# Tuning a minibinder's interface, edit by edit

The starting design is a 63-residue minibinder that lays two helices against a largely helical surface of its target, a dATP/dGTP diphosphohydrolase N-terminal domain-containing protein.

Target: MSLVFAGSYSEITPDQYATPEASLEGRKVGKLPMNLVVEGFPRLKRELARMMQWAAEVKGYLPHDWKKMTVEQFKEAQHRHESKRLLDGPLDDESNLMHLVHEAFNAMAAAEVALTEEAGPR

Starting design: MSEKERSRALWIEALEMAQSALSAAIELLKKTGSEEVKEILEELIEAITIVINVFEEAIEASQ

Here is the predicted structure of the unmutated complex.
């Protein structure tokens, strides 16, 4: 599979993801390219699903347990994977997934939790 | 620390995590010979870039 061919989703520009001011225009929220986001990362999503399956089956986490965690906990987990990647190589020996998949999950989870705070930008 | 200052601090922390993952993905993309890994990294880079831009603008607007 060629990522150059599959990379057409990179046509989405950062300014399509609104600043708070752009979001406040309200009626443009329905014009967000949600289908491109939902459909744009099938390989990454499969890796994240494998990680979540491993977390449930091996580590015993319940669905959505991560939503009750804190940004600090995700930061600590991301640092552990970063250290292992730099010292031991790209694959996590527990999950057999790239450390970067774990690091990306922790960044995305931290972002989701931060966005759901009452004083969040949205 | 006020609630707004705490929220902004959390957004900055989330931004830094995303920036760290982005930097690492770019570095591995340069080194890998695996087409499968390249495809995953390019999707990761694109997704994380979206997160970064959202938080950069939100943090700037919250001053």

On binder helix 1, M17 nestles among target F74, K75, Q78, N106, A107 and A110, while W11 meets target A114. On helix 2, binder E43, E46, A47 and I50 gather around target F41.

All structures here are modeled, and every binding outcome is a prediction drawn from them, not a measurement. Each trial edits the template, meaning the best binder so far, and only an improvement replaces it.

## Along both helices

Trial 1 makes A21H, at an alanine that grazes target Q78 and L100. The predicted effect on binding is unfavorable. The variant cannot be placed reliably, perhaps because a histidine ring needs more room than this site offers.

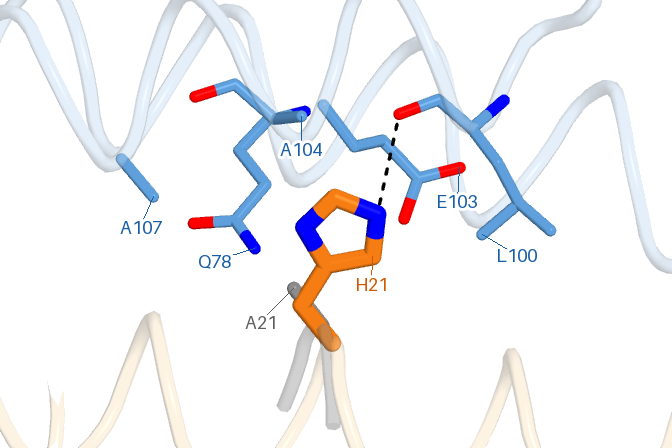
A21H near target Q78, L100 and E103, with the old side chain gray, the new one orange and target residues blue. Dashes in these pictures mark polar contacts in a single prediction; the text counts only contacts that most of the models share.

Trial 2, S7R, replaces a serine with no consistent target contact. The edit is predicted to improve binding and joins the template. The arginine just reaches target E117, while binder V37 loses contact with target M98. Longer reach may help, though so light a touch explains little.

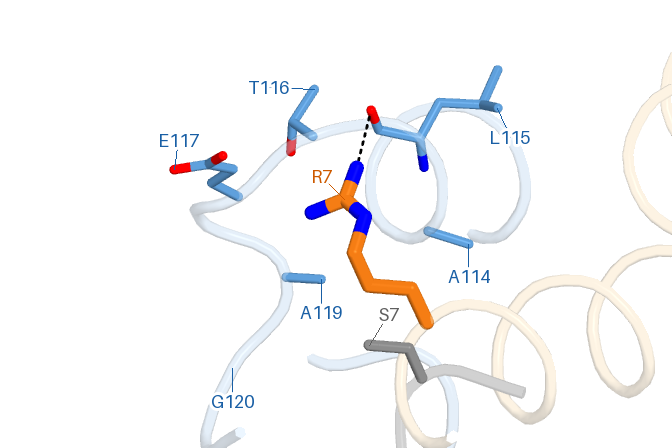
S7R beside target A114, L115 and E117.

Trial 3 combines R7K and L41E, at residues that brush target E117 and L100, respectively. The computed outcome is a large loss of binding, with no dependable pose. Lysine keeps the positive charge, so placing glutamate beside a nonpolar leucine seems the likelier cause, but neither edit is isolated.

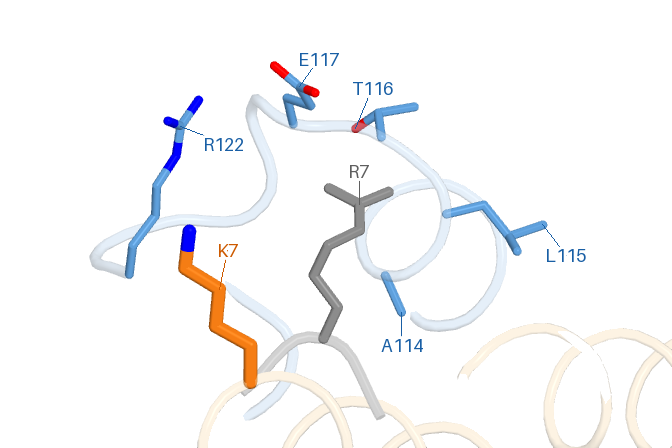
R7K near target E117 and R122, with the variant laid onto the template's pose.

Trial 4 pairs R6I with V51F. Binder R6 rests against target R122, and V51 skims target A111. The prediction is a steep regression from the template, and the binder's placement becomes uncertain. Phenylalanine may crowd the target helix, although this pair alone cannot assign blame.

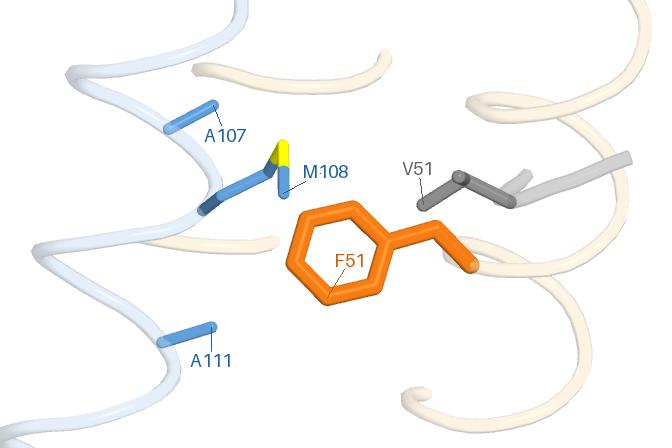
V51F facing target A107, M108 and A111.

Trial 5 makes E13Y, where the template's glutamate leans on target V71. The modeled effect is strongly unfavorable. No trustworthy pose emerges, but a bulky, uncharged ring plausibly suits the neighborhood of target E72 and K75 poorly.

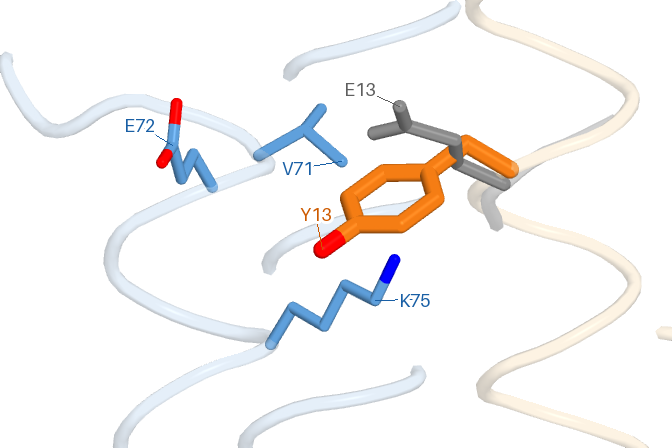
E13Y near target V71, E72 and K75, with the variant laid onto the template's pose.

## The nonpolar face from target L100 to L115

Trial 6, F55L, changes a helix 2 residue lying against target A111 and L115. It is predicted to improve binding greatly and is carried forward. Leucine keeps both contacts. Binder A14 now meets target A110 and binder I48 meets target A104, while binder E13 leaves target V71. The smaller hydrophobic side chain probably lets both helices settle closer.

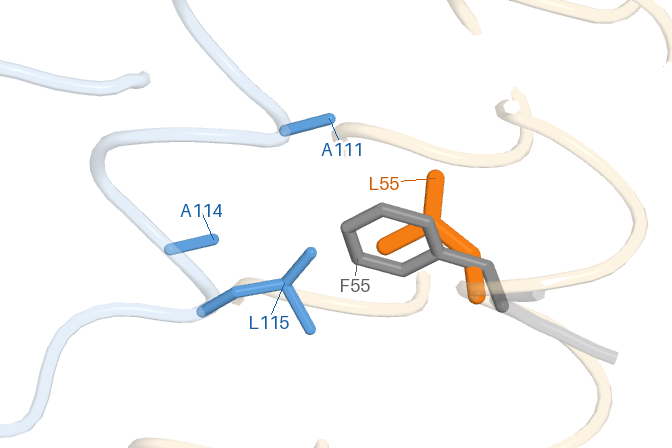
F55L against target A111, A114 and L115.

Trial 7 makes I48L, at that contact with target A104. The expected outcome is essentially unchanged binding, so I48 stays. The pose shifts and binder A21 meets target E103, but leucine still covers target A104, suggesting that either isomer serves.

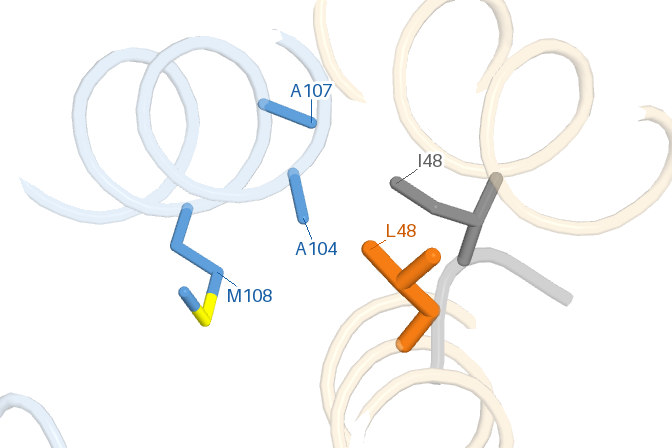
I48L beside target A104, A107 and M108.

Trial 8 combines L28E and L44I. Both binder leucines touch target L100, and the second also meets target L44 and A104. The pair is a predicted improvement on the template, and both edits are kept. Binder E28 still touches target L100, while I44 retains the old contacts and adds target V101. Isoleucine's branching may fill this hydrophobic patch better, but either edit could account for the gain.

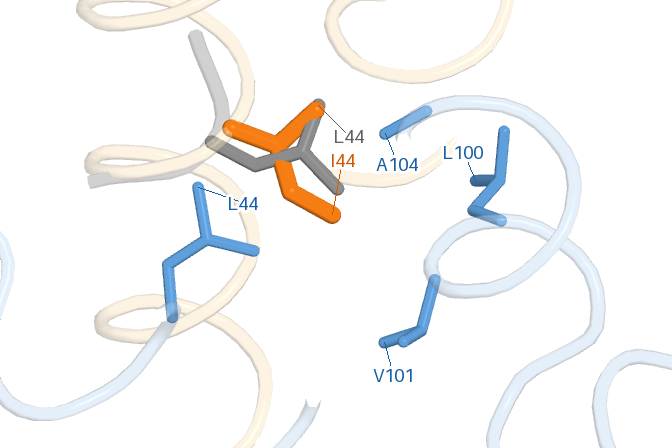
L44I among target L44, L100, V101 and A104.

## The target's C-terminal end and R43

Trial 9, R7I, replaces an arginine that now only grazes target A114. No real effect on binding is predicted, and R7 stays. Isoleucine lies against target E117 and E118, so any advantage over serine here may come from size more than charge.

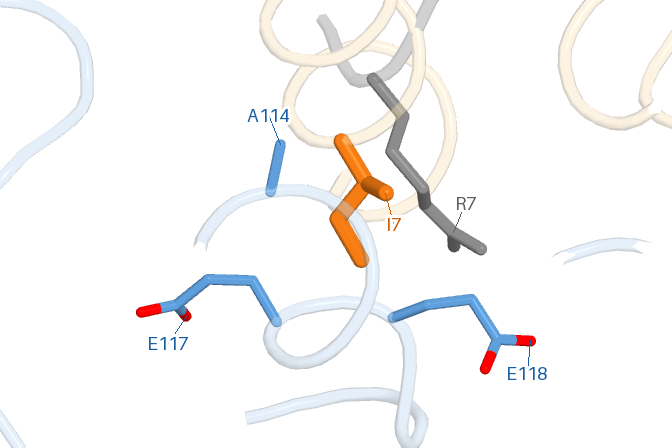
R7I near target A114, E117 and E118.

Trial 10, E39R, reverses the charge of a residue salt-bridged to target R43. In the model, this does essentially nothing to binding. The new arginine still touches target R43 despite their like charges, which suggests the bridge contributes little, as is common for ion pairs exposed to water.

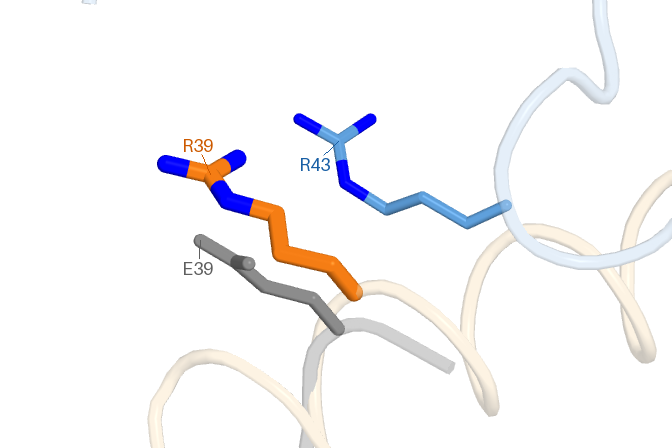
E39R beside target R43.

Trial 11 makes R6I alone, at an arginine that now lacks a stable target contact. The computed outcome is no appreciable change, though isoleucine reaches target P121. This points toward V51F as the problem in trial 4, with the caution that the template has since changed.

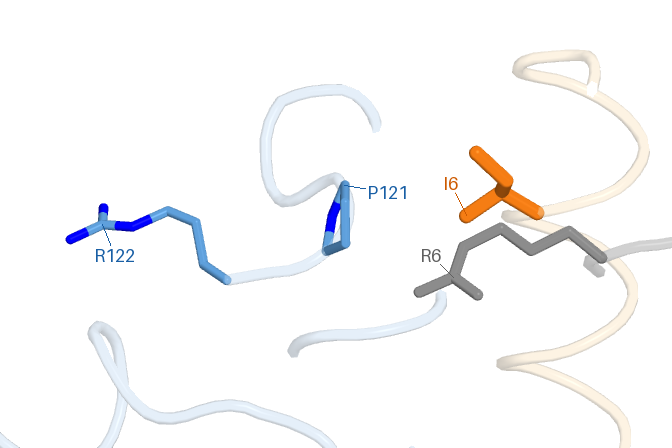
R6I near target P121 and R122.

Trial 12 pairs W11S with E39W. Binder W11 covers target A114 and L115 and hydrogen-bonds to the A114 backbone, while binder E39 pairs with target R43. The variant is a severe predicted regression, with no reliable pose. Since position 39 tolerates charge reversal, losing W11's ring and hydrogen bond is the likelier cause, though added bulk at 39 may contribute.

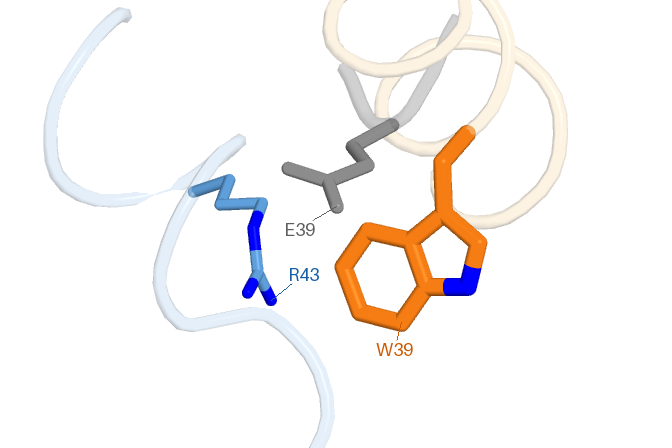
E39W beside target R43, with the variant laid onto the template's pose.

Trial 13, A58S, adds a hydroxyl to a residue at the fringe of target L115. The predicted effect is negligible. Serine makes the same glancing contact, and binder L41 gains one with target M98. Position 58 seems too peripheral for this small change to matter.

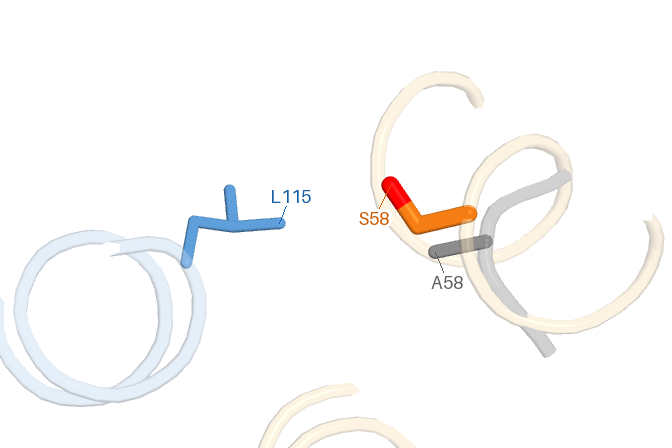
A58S near target L115.

## Around target F41 to L44

Trial 14 makes E43M. This glutamate lies against target F41, salt-bridges target R43 and hydrogen-bonds to the backbone of target R43 and L44. The edit is predicted to reduce binding sharply. Methionine touches target F41, P42 and R43 but makes none of the polar bonds. A carboxylate probably suits the exposed backbone NH groups at the start of this target helix.

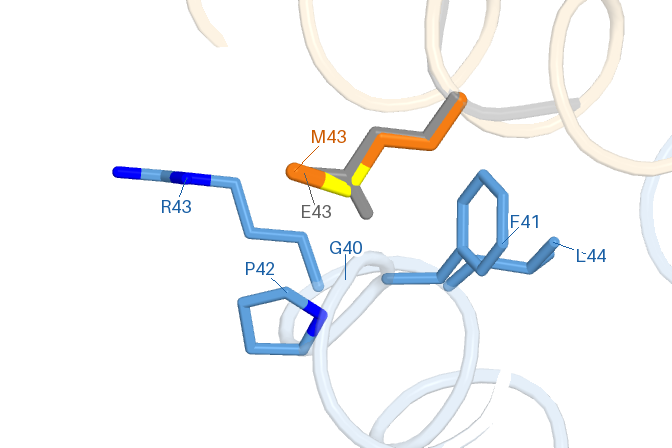
E43M near target F41, P42, R43 and L44, with the old binder laid onto the new pose.

Trial 15, E39D, shortens the other glutamate paired with target R43. The expected outcome is about the same binding. The pose shifts and aspartate preserves the salt bridge, consistent with a permissive position.

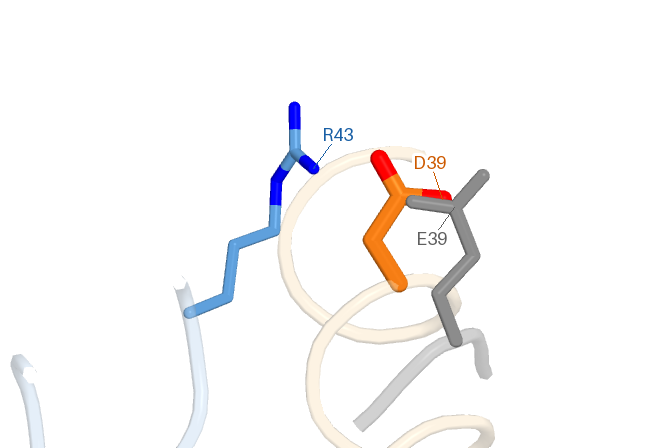
E39D next to target R43.

Trial 16 combines A21D and I44A. Binder A21 skims target Q78, L100, E103 and A104, while I44 sits among target L44, L100, V101 and A104. Predicted binding falls far below the template's, and no credible pose remains. Aspartate may repel target E103, and alanine may leave a hydrophobic cavity, but their effects cannot be separated.

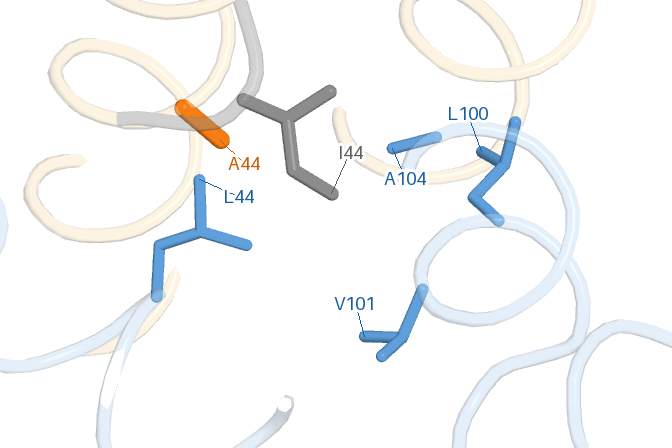
I44A among target L44, L100, V101 and A104, with the variant laid onto the template's pose.

## The charged contacts at target K75 and R43

Trial 17, E13D, shortens a glutamate that in this template forms a salt bridge with target K75. The modeled effect is neutral. Aspartate keeps the bridge, so the extra length appears unnecessary.

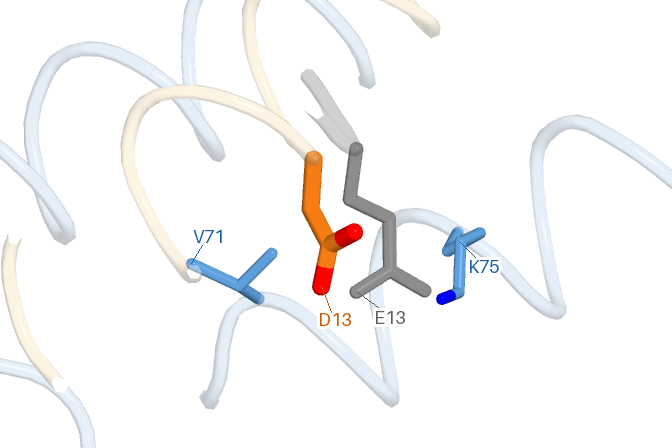
E13D near target V71 and K75.

Trial 18, E13R, reverses the charge of that same partner of target K75. This does almost nothing to predicted binding, and E13 stays. Arginine pairs with target E72 instead. Having both charges nearby may explain why acids and arginine work here while tyrosine, on an earlier template, fares badly.

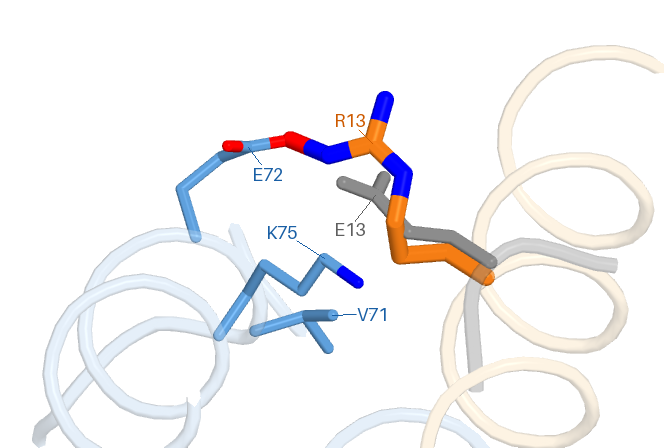
E13R near target V71, E72 and K75.

Trial 19 pairs E43G with V51S. Binder E43 bonds to target R43 and the adjoining backbone, while V51 brushes target M108 and A111. The computed outcome is a loss of binding. In the shifted pose, glycine only grazes target F41 and L44, and serine keeps valine's light contacts. Binder L41 gains target M98, and binder A14 loses target A111. Given trial 14, the missing carboxylate is the likely cause, though V51S is not tested alone.

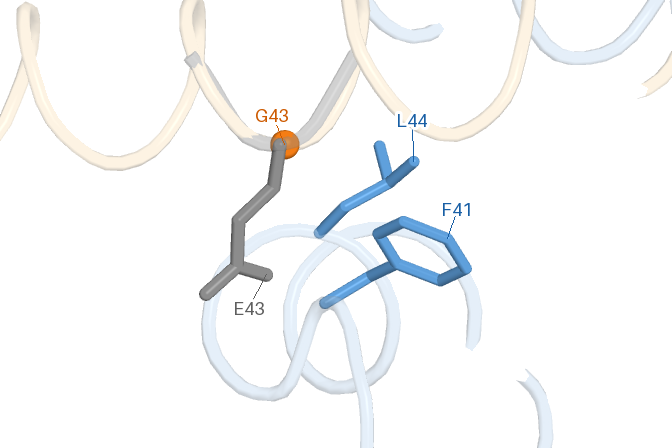
E43G near target F41 and L44, with the old binder laid onto the new pose.

## The whole interface

The best design carries S7R, L28E, L44I and F55L, and its predicted binding is far better than the starting design's.

Final design: MSEKERRRALWIEALEMAQSALSAAIEELKKTGSEEVKEILEEIIEAITIVINVLEEAIEASQ

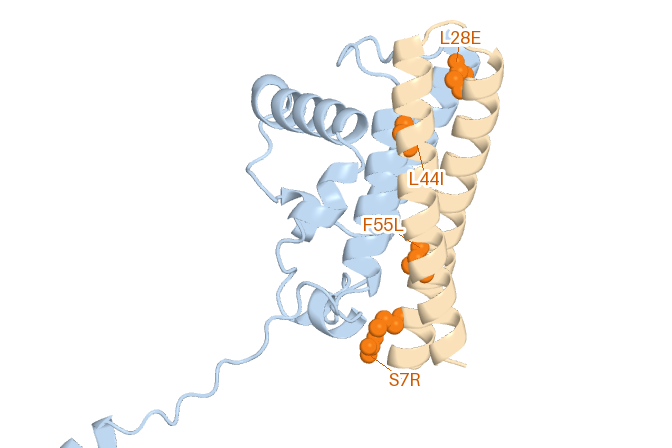
The final complex, with the target pale blue, the binder pale orange and side chains that differ from the start as orange spheres.

The predictions favor medium-sized aliphatic side chains against the target's nonpolar face: leucine rather than phenylalanine at binder position 55, isoleucine or leucine at 48, and isoleucine at 44, a gain seen only together with E28. They also favor glutamate at 43, bonded to target R43 and the nearby backbone, and probably tryptophan at 11. Binder M17 and the other residues around target F41 keep their contacts in the final design but are untested.

The edges are more forgiving. Binder position 7 accepts arginine or isoleucine, and positions 13 and 39 accept either charge. The predictions argue against tyrosine at 13, histidine in place of the small alanine at 21, and losing the carboxylate at 43. Paired edits also cast suspicion on acids at 21 or 41, alanine at 44 and a bulky ring at 51.